# A Helical Minibinder on the Surface of an Inorganic Diphosphatase

The target is an inorganic diphosphatase from unclassified Bacteroidota; the sequence shown may be one domain of it.

Target sequence: MAAFSLLVLADVAADHFPWTRWERLIEVRGVEIDRAAGMAHPDFPEIIYPLDYGFVPGTCARADDEPVDCFCGSCGALGLVGLIATCDHRREQRELNLLYGTTPAEAYCAHGFLGFAPRLLESALALRQPMPALWQQARAAQ

Starting design, a 65-residue minibinder: MTFDEIIEMLEKLKEKSEQKELVQEYIDLAKKAKELSEKGELPSEVEEKVWAVALVSRLELAMYN

The two are predicted to dock like this:
Amino acid sequence: MAAFSLLVLADVAADHFPWTRWERLIEVRGVEIDRAAGMAHPDFPEIIYPLDYGFVPGTCARADDEPVDCFCGSCGALGLVGLIATCDHRREQRELNLLYGTTPAEAYCAHGFLGFAPRLLESALALRQPMPALWQQARAAQ
Amino acid sequence: MTFDEIIEMLEKLKEKSEQKELVQEYIDLAKKAKELSEKGELPSEVEEKVWAVALVSRLELAMYN
Repeated sequence: MAAFSLLVLADVAADHFPWTRWERLIEVRGVEIDRAAGMAHPDFPEIIYPLDYGFVPGTCARADDEPVDCFCGSCGALGLVGLIATCDHRREQRELNLLYGTTPAEAYCAHGFLGFAPRLLESALALRQPMPALWQQARAAQ
Repeated sequence: MTFDEIIEMLEKLKEKSEQKELVQEYIDLAKKAKELSEKGELPSEVEEKVWAVALVSRLELAMYN
């Protein structure tokens, strides 16, 4: 199973990912939270969810897919800020998570959380805007 | 996901996307990657691109449901 790099993921997202339409979809449908910030991970009780985590209803790419997962941060004014992809090397599974309303610190926390077992999981963060721009945007929204 | 599943997903995305030419380029890439994989000749760079395409395209396709 091949790992993927942040640059490759970011290039593909820049080419065709509909950031504005996805952002609007999140705002219209909401995120159904099924793991609140502070809850323990079900398989690793020492690992605590750093942000509210859930899914956007009705977003199944294929008939038997689960809906798209999303971390929700503390600053909704930021909108959809990025994507995190994970690669589970043992299961050869890849998953994708949205970051909505996440400050730069929260985006880093979600990225680190998803990679908490780096020998088993890899994660790549693809930001809609570069991190310095997200910092400036977060300060302006305060 | 297998290469066949990725190709099938991209074909469905092409039906819905406003960027049909770009999606077709991704379909062609995935088909070439499948061919190279079957020969044991798939470069890691190409494989990485196909997986990035698959992940992002899955999200885009999910938007249309």

Every structure and every effect described here comes from a prediction model's view of the interface, and none has been confirmed by experiment.

## The R21 surface and the strand at R94–L96

The first variant carried the mutation E18M, in the loop before the binder's helix 2. In the starting design, which served as the first running best, E18 made no steady contact with the target. The calculation neither favored nor disfavored the change, so E18 stayed. M18 only grazed the target's R21. Exchanging a charged side chain for an apolar one probably mattered little where neither was firmly engaged.

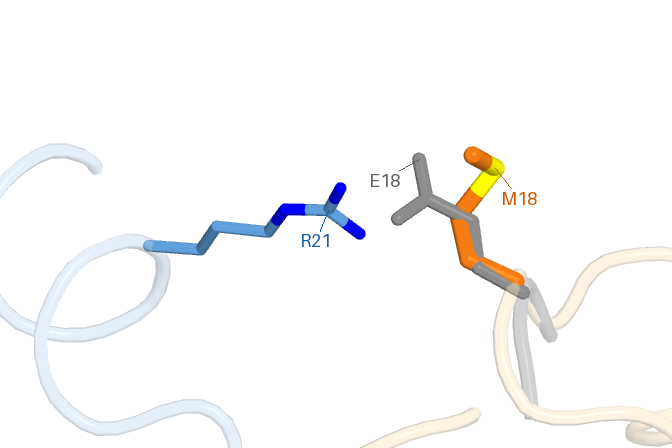
Close-up of E18M beside the target's R21, with the old side chain in gray, the new one in orange and the target in blue. Each close-up shows one of several predicted models, with close polar atoms joined by dashes; only those that persist from model to model count as bonds in the text.

Next came L59W, in helix 3. L59 packed against the target's F17, V68 and L96, while its backbone hydrogen-bonded to W22. Tryptophan was disfavored by the calculation, and the running best kept its leucine. The model could not place W59 with confidence, so its contacts cannot be read. The larger ring system may simply have been too big for this site.

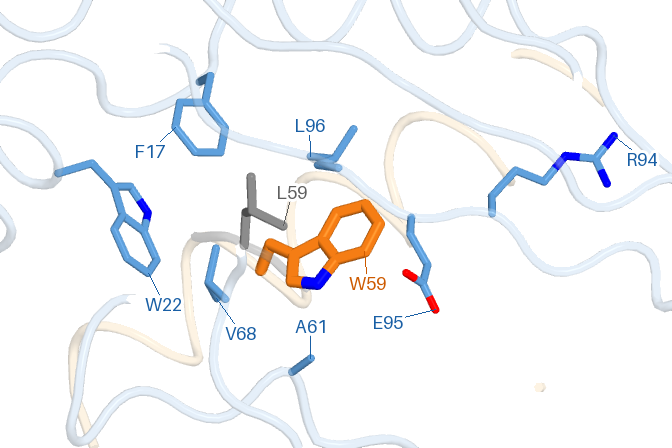
Close-up of L59W, with the target's F17, W22, V68 and L96 among the residues drawn.

The third variant, W51E, changed a residue nearer the start of helix 3. W51 lay against the target's R94. Its replacement left the predicted ranking essentially level, and W51 was retained. E51 had only light contact with the target's A2 and R94. The loss of a broad aromatic surface may have been offset by placing a negative charge near an arginine.

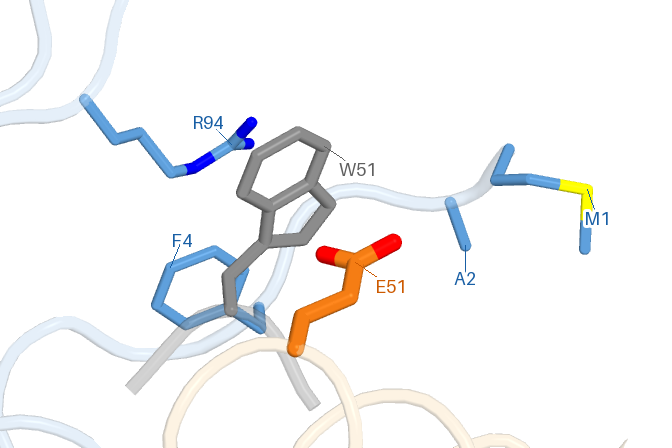
Close-up of W51E, with the target's M1, A2, F4 and R94.

N65M altered the binder's last residue. The backbone of N65 hydrogen-bonded to the target's R29, and its side chain hydrogen-bonded to the backbone of C60. The calculation showed no real preference, so N65 remained in the running best. M65 packed on the target's C60 and A61 instead, while the neighboring A62 lost its contact with C60. Apolar packing seems to have stood in for the lost hydrogen bonds.

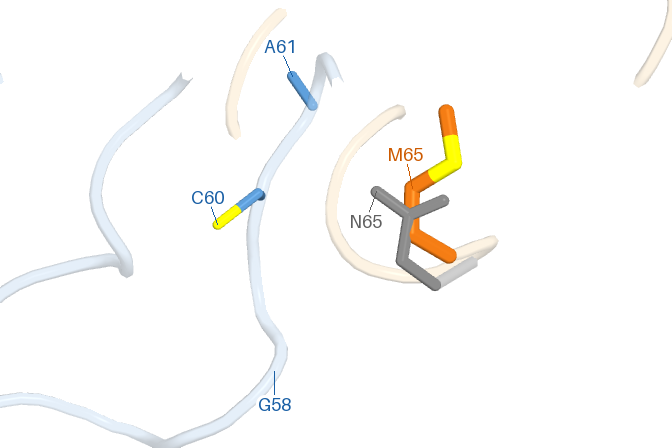
Close-up of N65M at the target's G58, C60 and A61.

Another variant placed tyrosine at position 59: L59Y. The leucine it replaced was the one packed on F17, V68 and L96, with its backbone bonded to W22. This mutation was favored by the calculation and was carried forward. Y59 kept the backbone bond to W22, packed on the target's A61, V68, E95 and L96, and added a side-chain hydrogen bond to the backbone of L96. Nearby, R58 gave up a salt bridge with the target's D65 and gained hydrogen bonds to the backbones of A61 and R94. Tyrosine plausibly suited the site because it combines an aromatic ring with a polar hydroxyl.

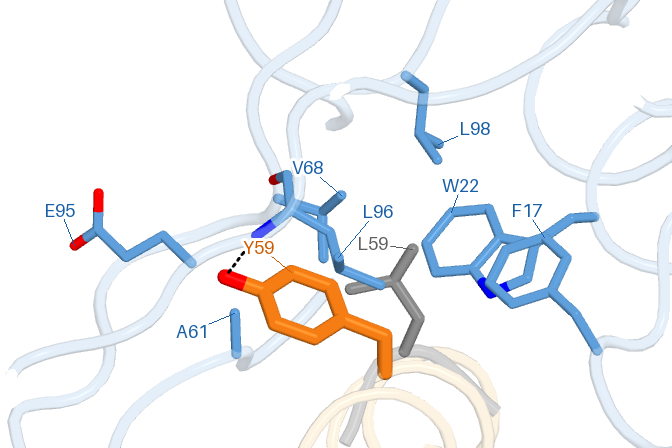
Close-up of L59Y, with the target's F17, W22, A61, V68, E95 and L96 among the residues drawn.

## The C60 loop and the target helix at V12

With Y59 in place, the mutation A62K was made near the end of helix 3. A62 shared a backbone-to-backbone hydrogen bond with the target's C60. Lysine made no appreciable difference to the predicted ranking, and the running best kept A62. K62 packed on the target's T59 and V68, formed a salt bridge with D65 and hydrogen-bonded to the backbone of E66. Elsewhere, Q19, R58 and Y59 each lost a hydrogen bond to the target, which may have cancelled the gain.

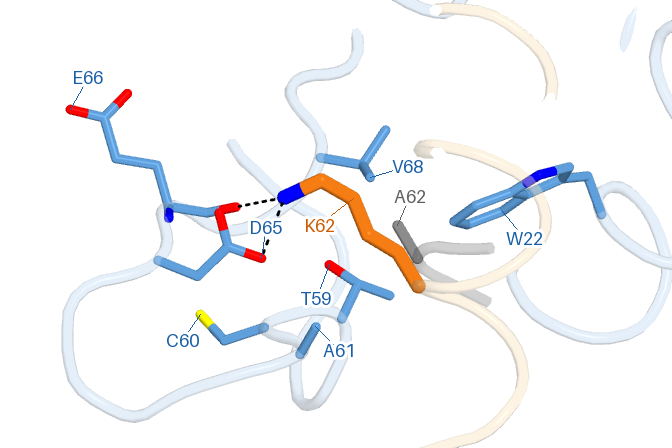
Close-up of A62K, with the target's T59, C60, D65, E66 and V68 among the residues drawn.

Two mutations were then combined, A52L and V56R, both in helix 3. A52 packed on the target's L9 and V12, and V56 on V12, H16 and F17. The pair was strongly disfavored by the calculation, so both original residues stayed. Neither new side chain could be placed with confidence. A long, charged arginine is a doubtful match for the largely apolar surroundings of V56, but the two changes came together and their shares cannot be separated.

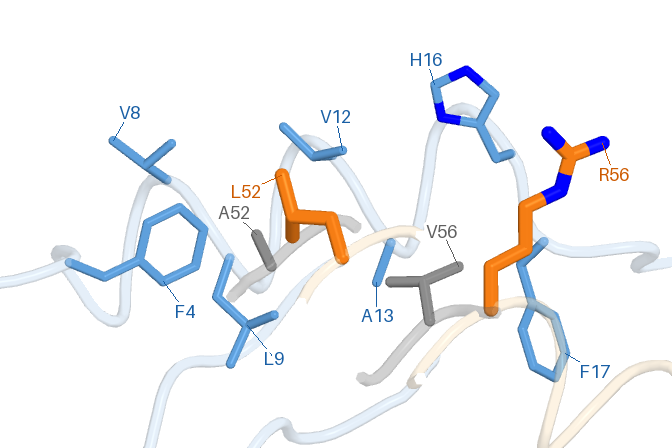
Close-up of A52L and V56R against the target's V8, L9, V12, H16 and F17, among other residues.

L55Y and R58A formed the next double variant. L55 packed on the target's F4, R94, E95 and L96, and R58 hydrogen-bonded to the backbones of A61 and R94. Together they were disfavored, and the running best was unchanged. Y55 kept the contacts with F4, R94 and L96, added L9 and hydrogen-bonded to the backbone of R94, whereas A58 touched nothing steadily. Y59 also lost its backbone bond to W22. With gains and losses mixed across two mutations, the contacts do not settle the cause.

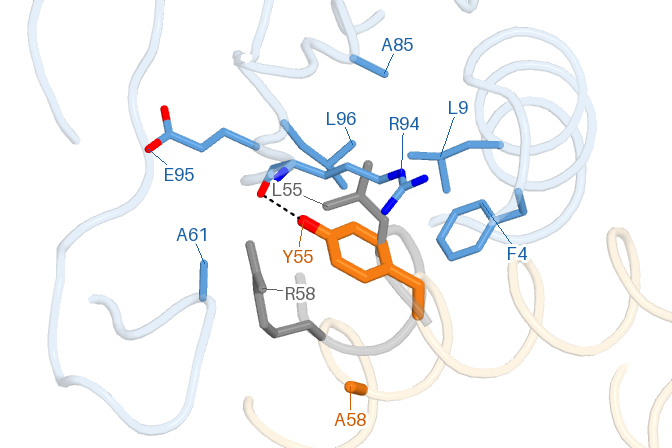
Close-up of L55Y and R58A, with the target's F4, L9, A61, R94 and L96 among the residues drawn.

Y59I returned to the middle of helix 3. Y59 packed on the target's A61, V68, E95 and L96, with its backbone bonded to W22 and its side chain bonded to the backbone of L96. Isoleucine was disfavored by the calculation, and Y59 was kept. I59 packed on the target's F17, W22, V68 and L96 but made neither hydrogen bond. Apolar contact alone was probably a poorer match than a ring that also carries a polar group.

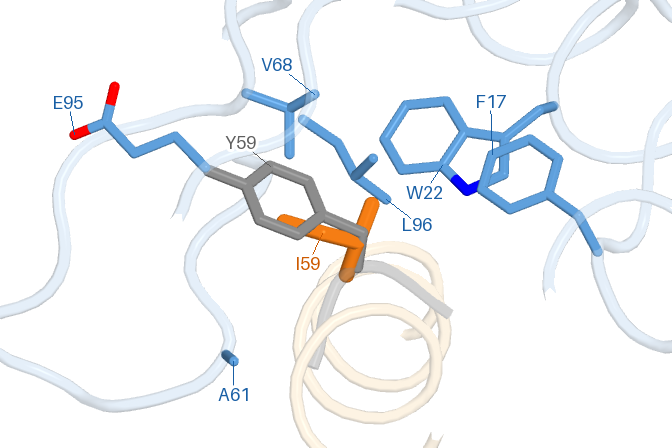
Close-up of Y59I, with the target's F17, W22, A61, V68, E95 and L96.

The following variant joined S57E to E60Q. S57 hydrogen-bonded to the target's H16; E60 did the same and also packed on P18. The calculation came down against the pair, and neither mutation was adopted. E57 both bonded to and packed on H16, but Q60 retained only P18, and Q19 lost its bond to the backbone of H16. Removing the negative charge at position 60 may have weakened the pairing with H16, although the two effects cannot be told apart.

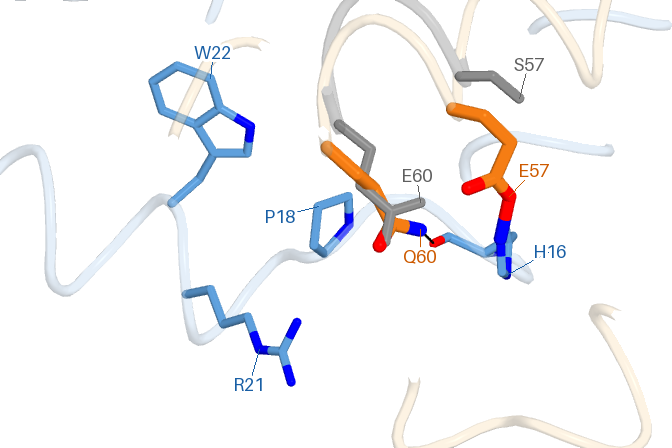
Close-up of S57E and E60Q at the target's H16, P18, R21 and W22.

V56I tested a single change at position 56, where V56 packed on the target's V12, H16 and F17. The result was a near tie, and valine remained. I56 held all three contacts and added L9 and A13. The site evidently had room for a slightly larger apolar side chain, but the extra contact brought no predicted benefit.

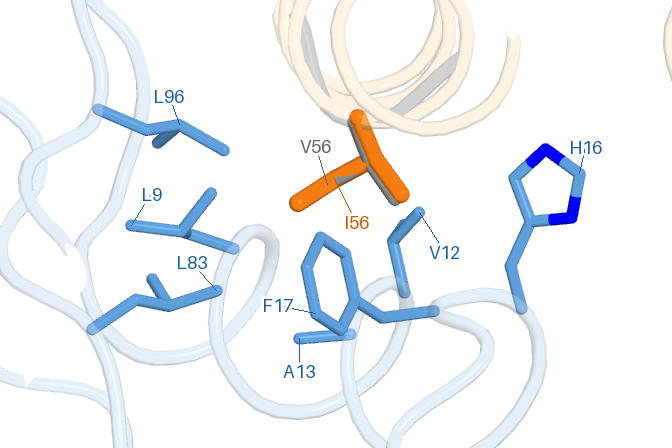
Close-up of V56I, with the target's L9, V12, A13, H16 and F17 among the residues drawn.

## The two ends of helix 3

W51E was examined in the running best that now contained Y59. W51 still packed on the target's R94. The outcome was again close to neutral, and W51 stayed in place. Here E51 formed a salt bridge with R94, an expected pairing of opposite charges, while V53 and V56 each lost a contact with the target helix. Those small losses may have balanced the new bridge.

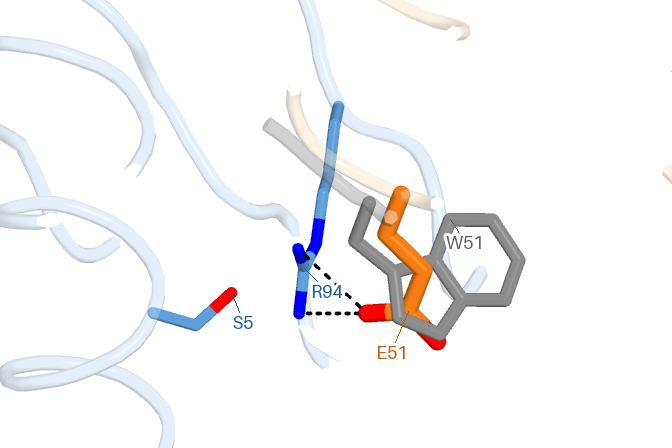
Close-up of W51E in the design containing Y59, with the target's S5 and R94.

In E48W, tryptophan replaced a glutamate that had only slight contact with the target's A3, S5 and V8. The calculation disfavored it, and E48 was kept. W48 packed on the target's A3 and S5 and hydrogen-bonded to the backbone of A3, while K49 gained a contact with V8. Since contacts increased, they do not explain the result.

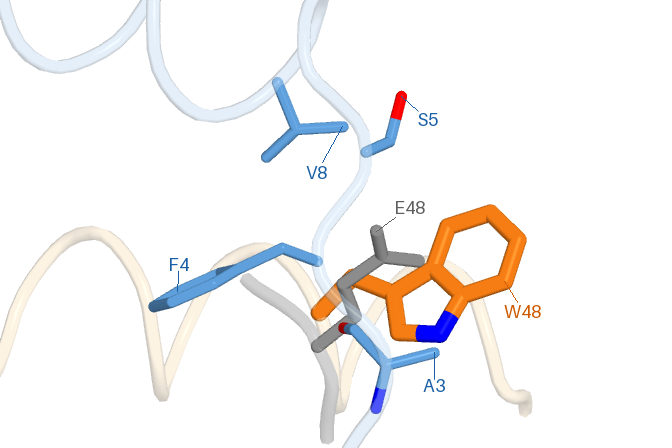
Close-up of E48W, with the target's A3, F4, S5 and V8.

Y59Q put a polar, non-aromatic side chain where Y59 packed on the target's A61, V68, E95 and L96 and bonded to the backbone of L96. This mutation was strongly disfavored, leaving Y59 in the running best. The model found no confident placement for Q59. Glutamine can hydrogen-bond, but it lacks the ring that probably makes tyrosine suitable for this mostly apolar site.

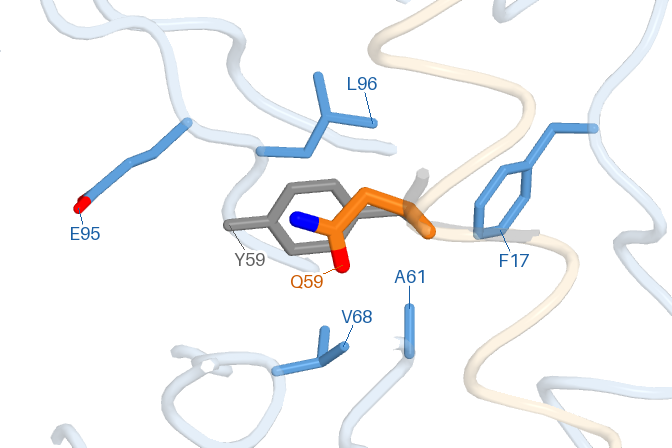
Close-up of Y59Q, with the target's F17, A61, V68, E95 and L96.

## Helix 2 and the H16–W22 surface

L22S affected helix 2, where L22 packed on the target's D15 and H16. The calculation saw little to choose between the two, and L22 was retained. S22 made no steady contact, and Q19 lost its hydrogen bond to the backbone of H16. The leucine's contact with this polar patch was probably worth little.

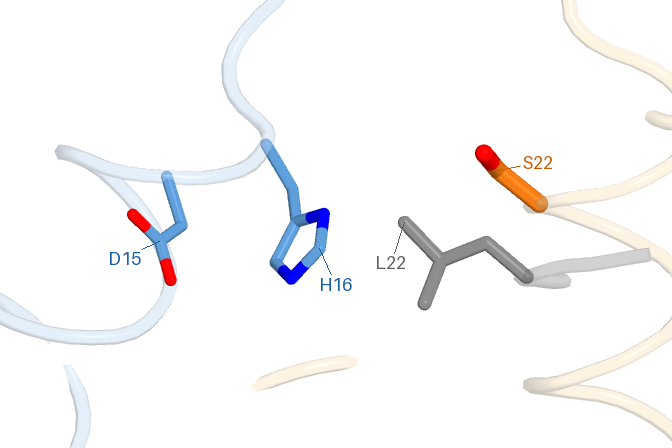
Close-up of L22S, with the target's D15 and H16.

M63A shortened a side chain near the end of helix 3. M63 packed on the target's P18, R21 and W22. Alanine was favored by the calculation, and A63 joined Y59 in the running best. It still packed on R21 and W22, and its backbone now hydrogen-bonded to R21. Y26 also gained a hydrogen bond to H16, and E48 and W51 gained contacts with F4. The smaller side chain may have allowed a closer fit.

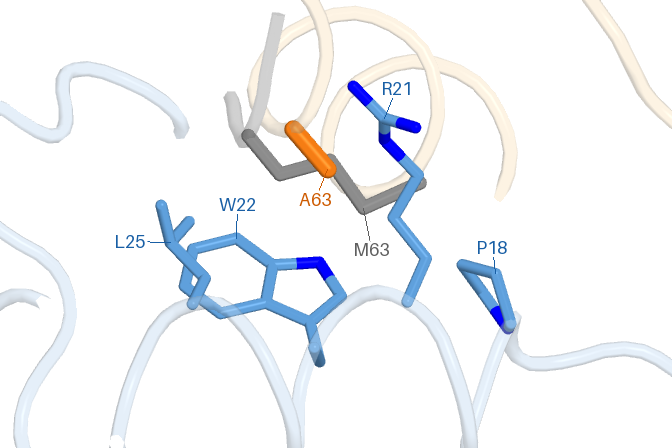
Close-up of M63A, with the target's P18, R21, W22 and L25.

Y26R changed a helix 2 residue that both hydrogen-bonded to and packed on the target's H16. The prediction shifted little either way, so Y26 remained. R26 brushed H16 without a steady contact, while V56 regained its packing there. That compensation may be why so little changed.

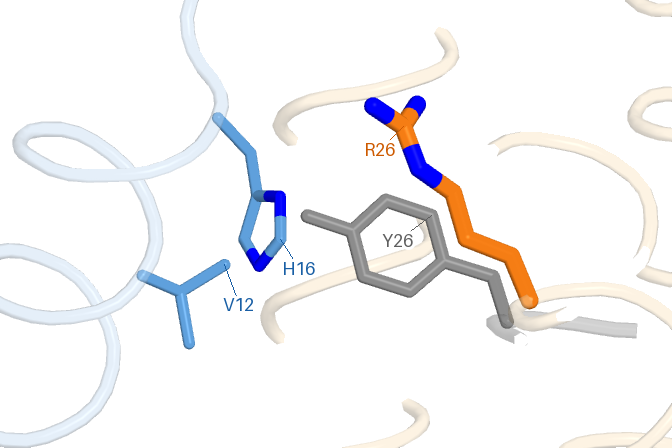
Close-up of Y26R, with the target's V12 and H16.

The next variant paired Y26E with R58K. Y26 bonded to and packed on the target's H16, and R58 hydrogen-bonded to the backbones of A61 and R62. The calculation strongly favored the pair, and both mutations were carried forward. E26 kept the hydrogen bond and the packing on H16, while K58 made only light contact with A61. E18 gained contact with R21, Q19 with P18 and V56 with H16. A negative charge may suit H16, but the pair was never split, so neither mutation can claim the gain.

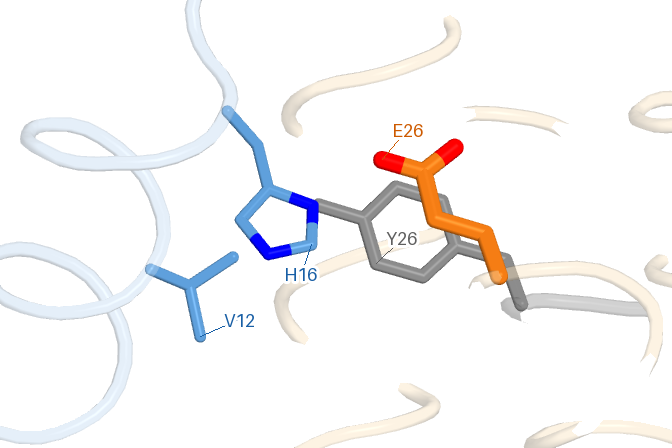
Close-up of Y26E, with the target's V12 and H16.

That last variant was the best overall. It carried L59Y, M63A, Y26E and R58K, and the calculation strongly favored it over the starting design.

Final design: MTFDEIIEMLEKLKEKSEQKELVQEEIDLAKKAKELSEKGELPSEVEEKVWAVALVSKYELAAYN

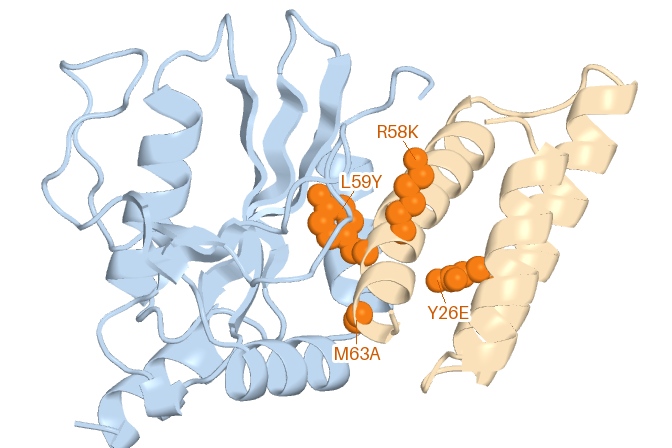
The whole final complex, with the target in pale blue, the binder in pale orange and the changed side chains as orange spheres.

## What this target wants from a binder

The predictions favor a helix whose center offers an aromatic side chain with a polar group. At position 59, tyrosine was preferred to leucine, and tryptophan, isoleucine and glutamine were all disfavored where tried. In the final model, Y59 packs on the target's F17, A61, V68 and L96 and hydrogen-bonds to the backbone of L96.

One turn later, position 63 favors a small residue: alanine beat methionine against R21 and W22. Toward the target's V12, H16 and F17, position 56 accepts valine or isoleucine. Arginine there is best avoided, though it was tried only alongside A52L.

Around H16, the predictions favor E26 together with K58, as a pair whose shares are unknown. They also favor keeping S57 and E60 over the combination of E57 and Q60. In the final model, E18 forms salt bridges with the target's R21 and R24, so a negative charge there looks sensible, even though methionine made no difference in the starting design.

Positions 22, 51, 62 and 65 tolerated the single changes tried, which makes them reasonable places to adjust other properties. Position 48 is less forgiving: tryptophan was disfavored despite its added contacts. More contact, then, is not by itself a reason to expect a better binder.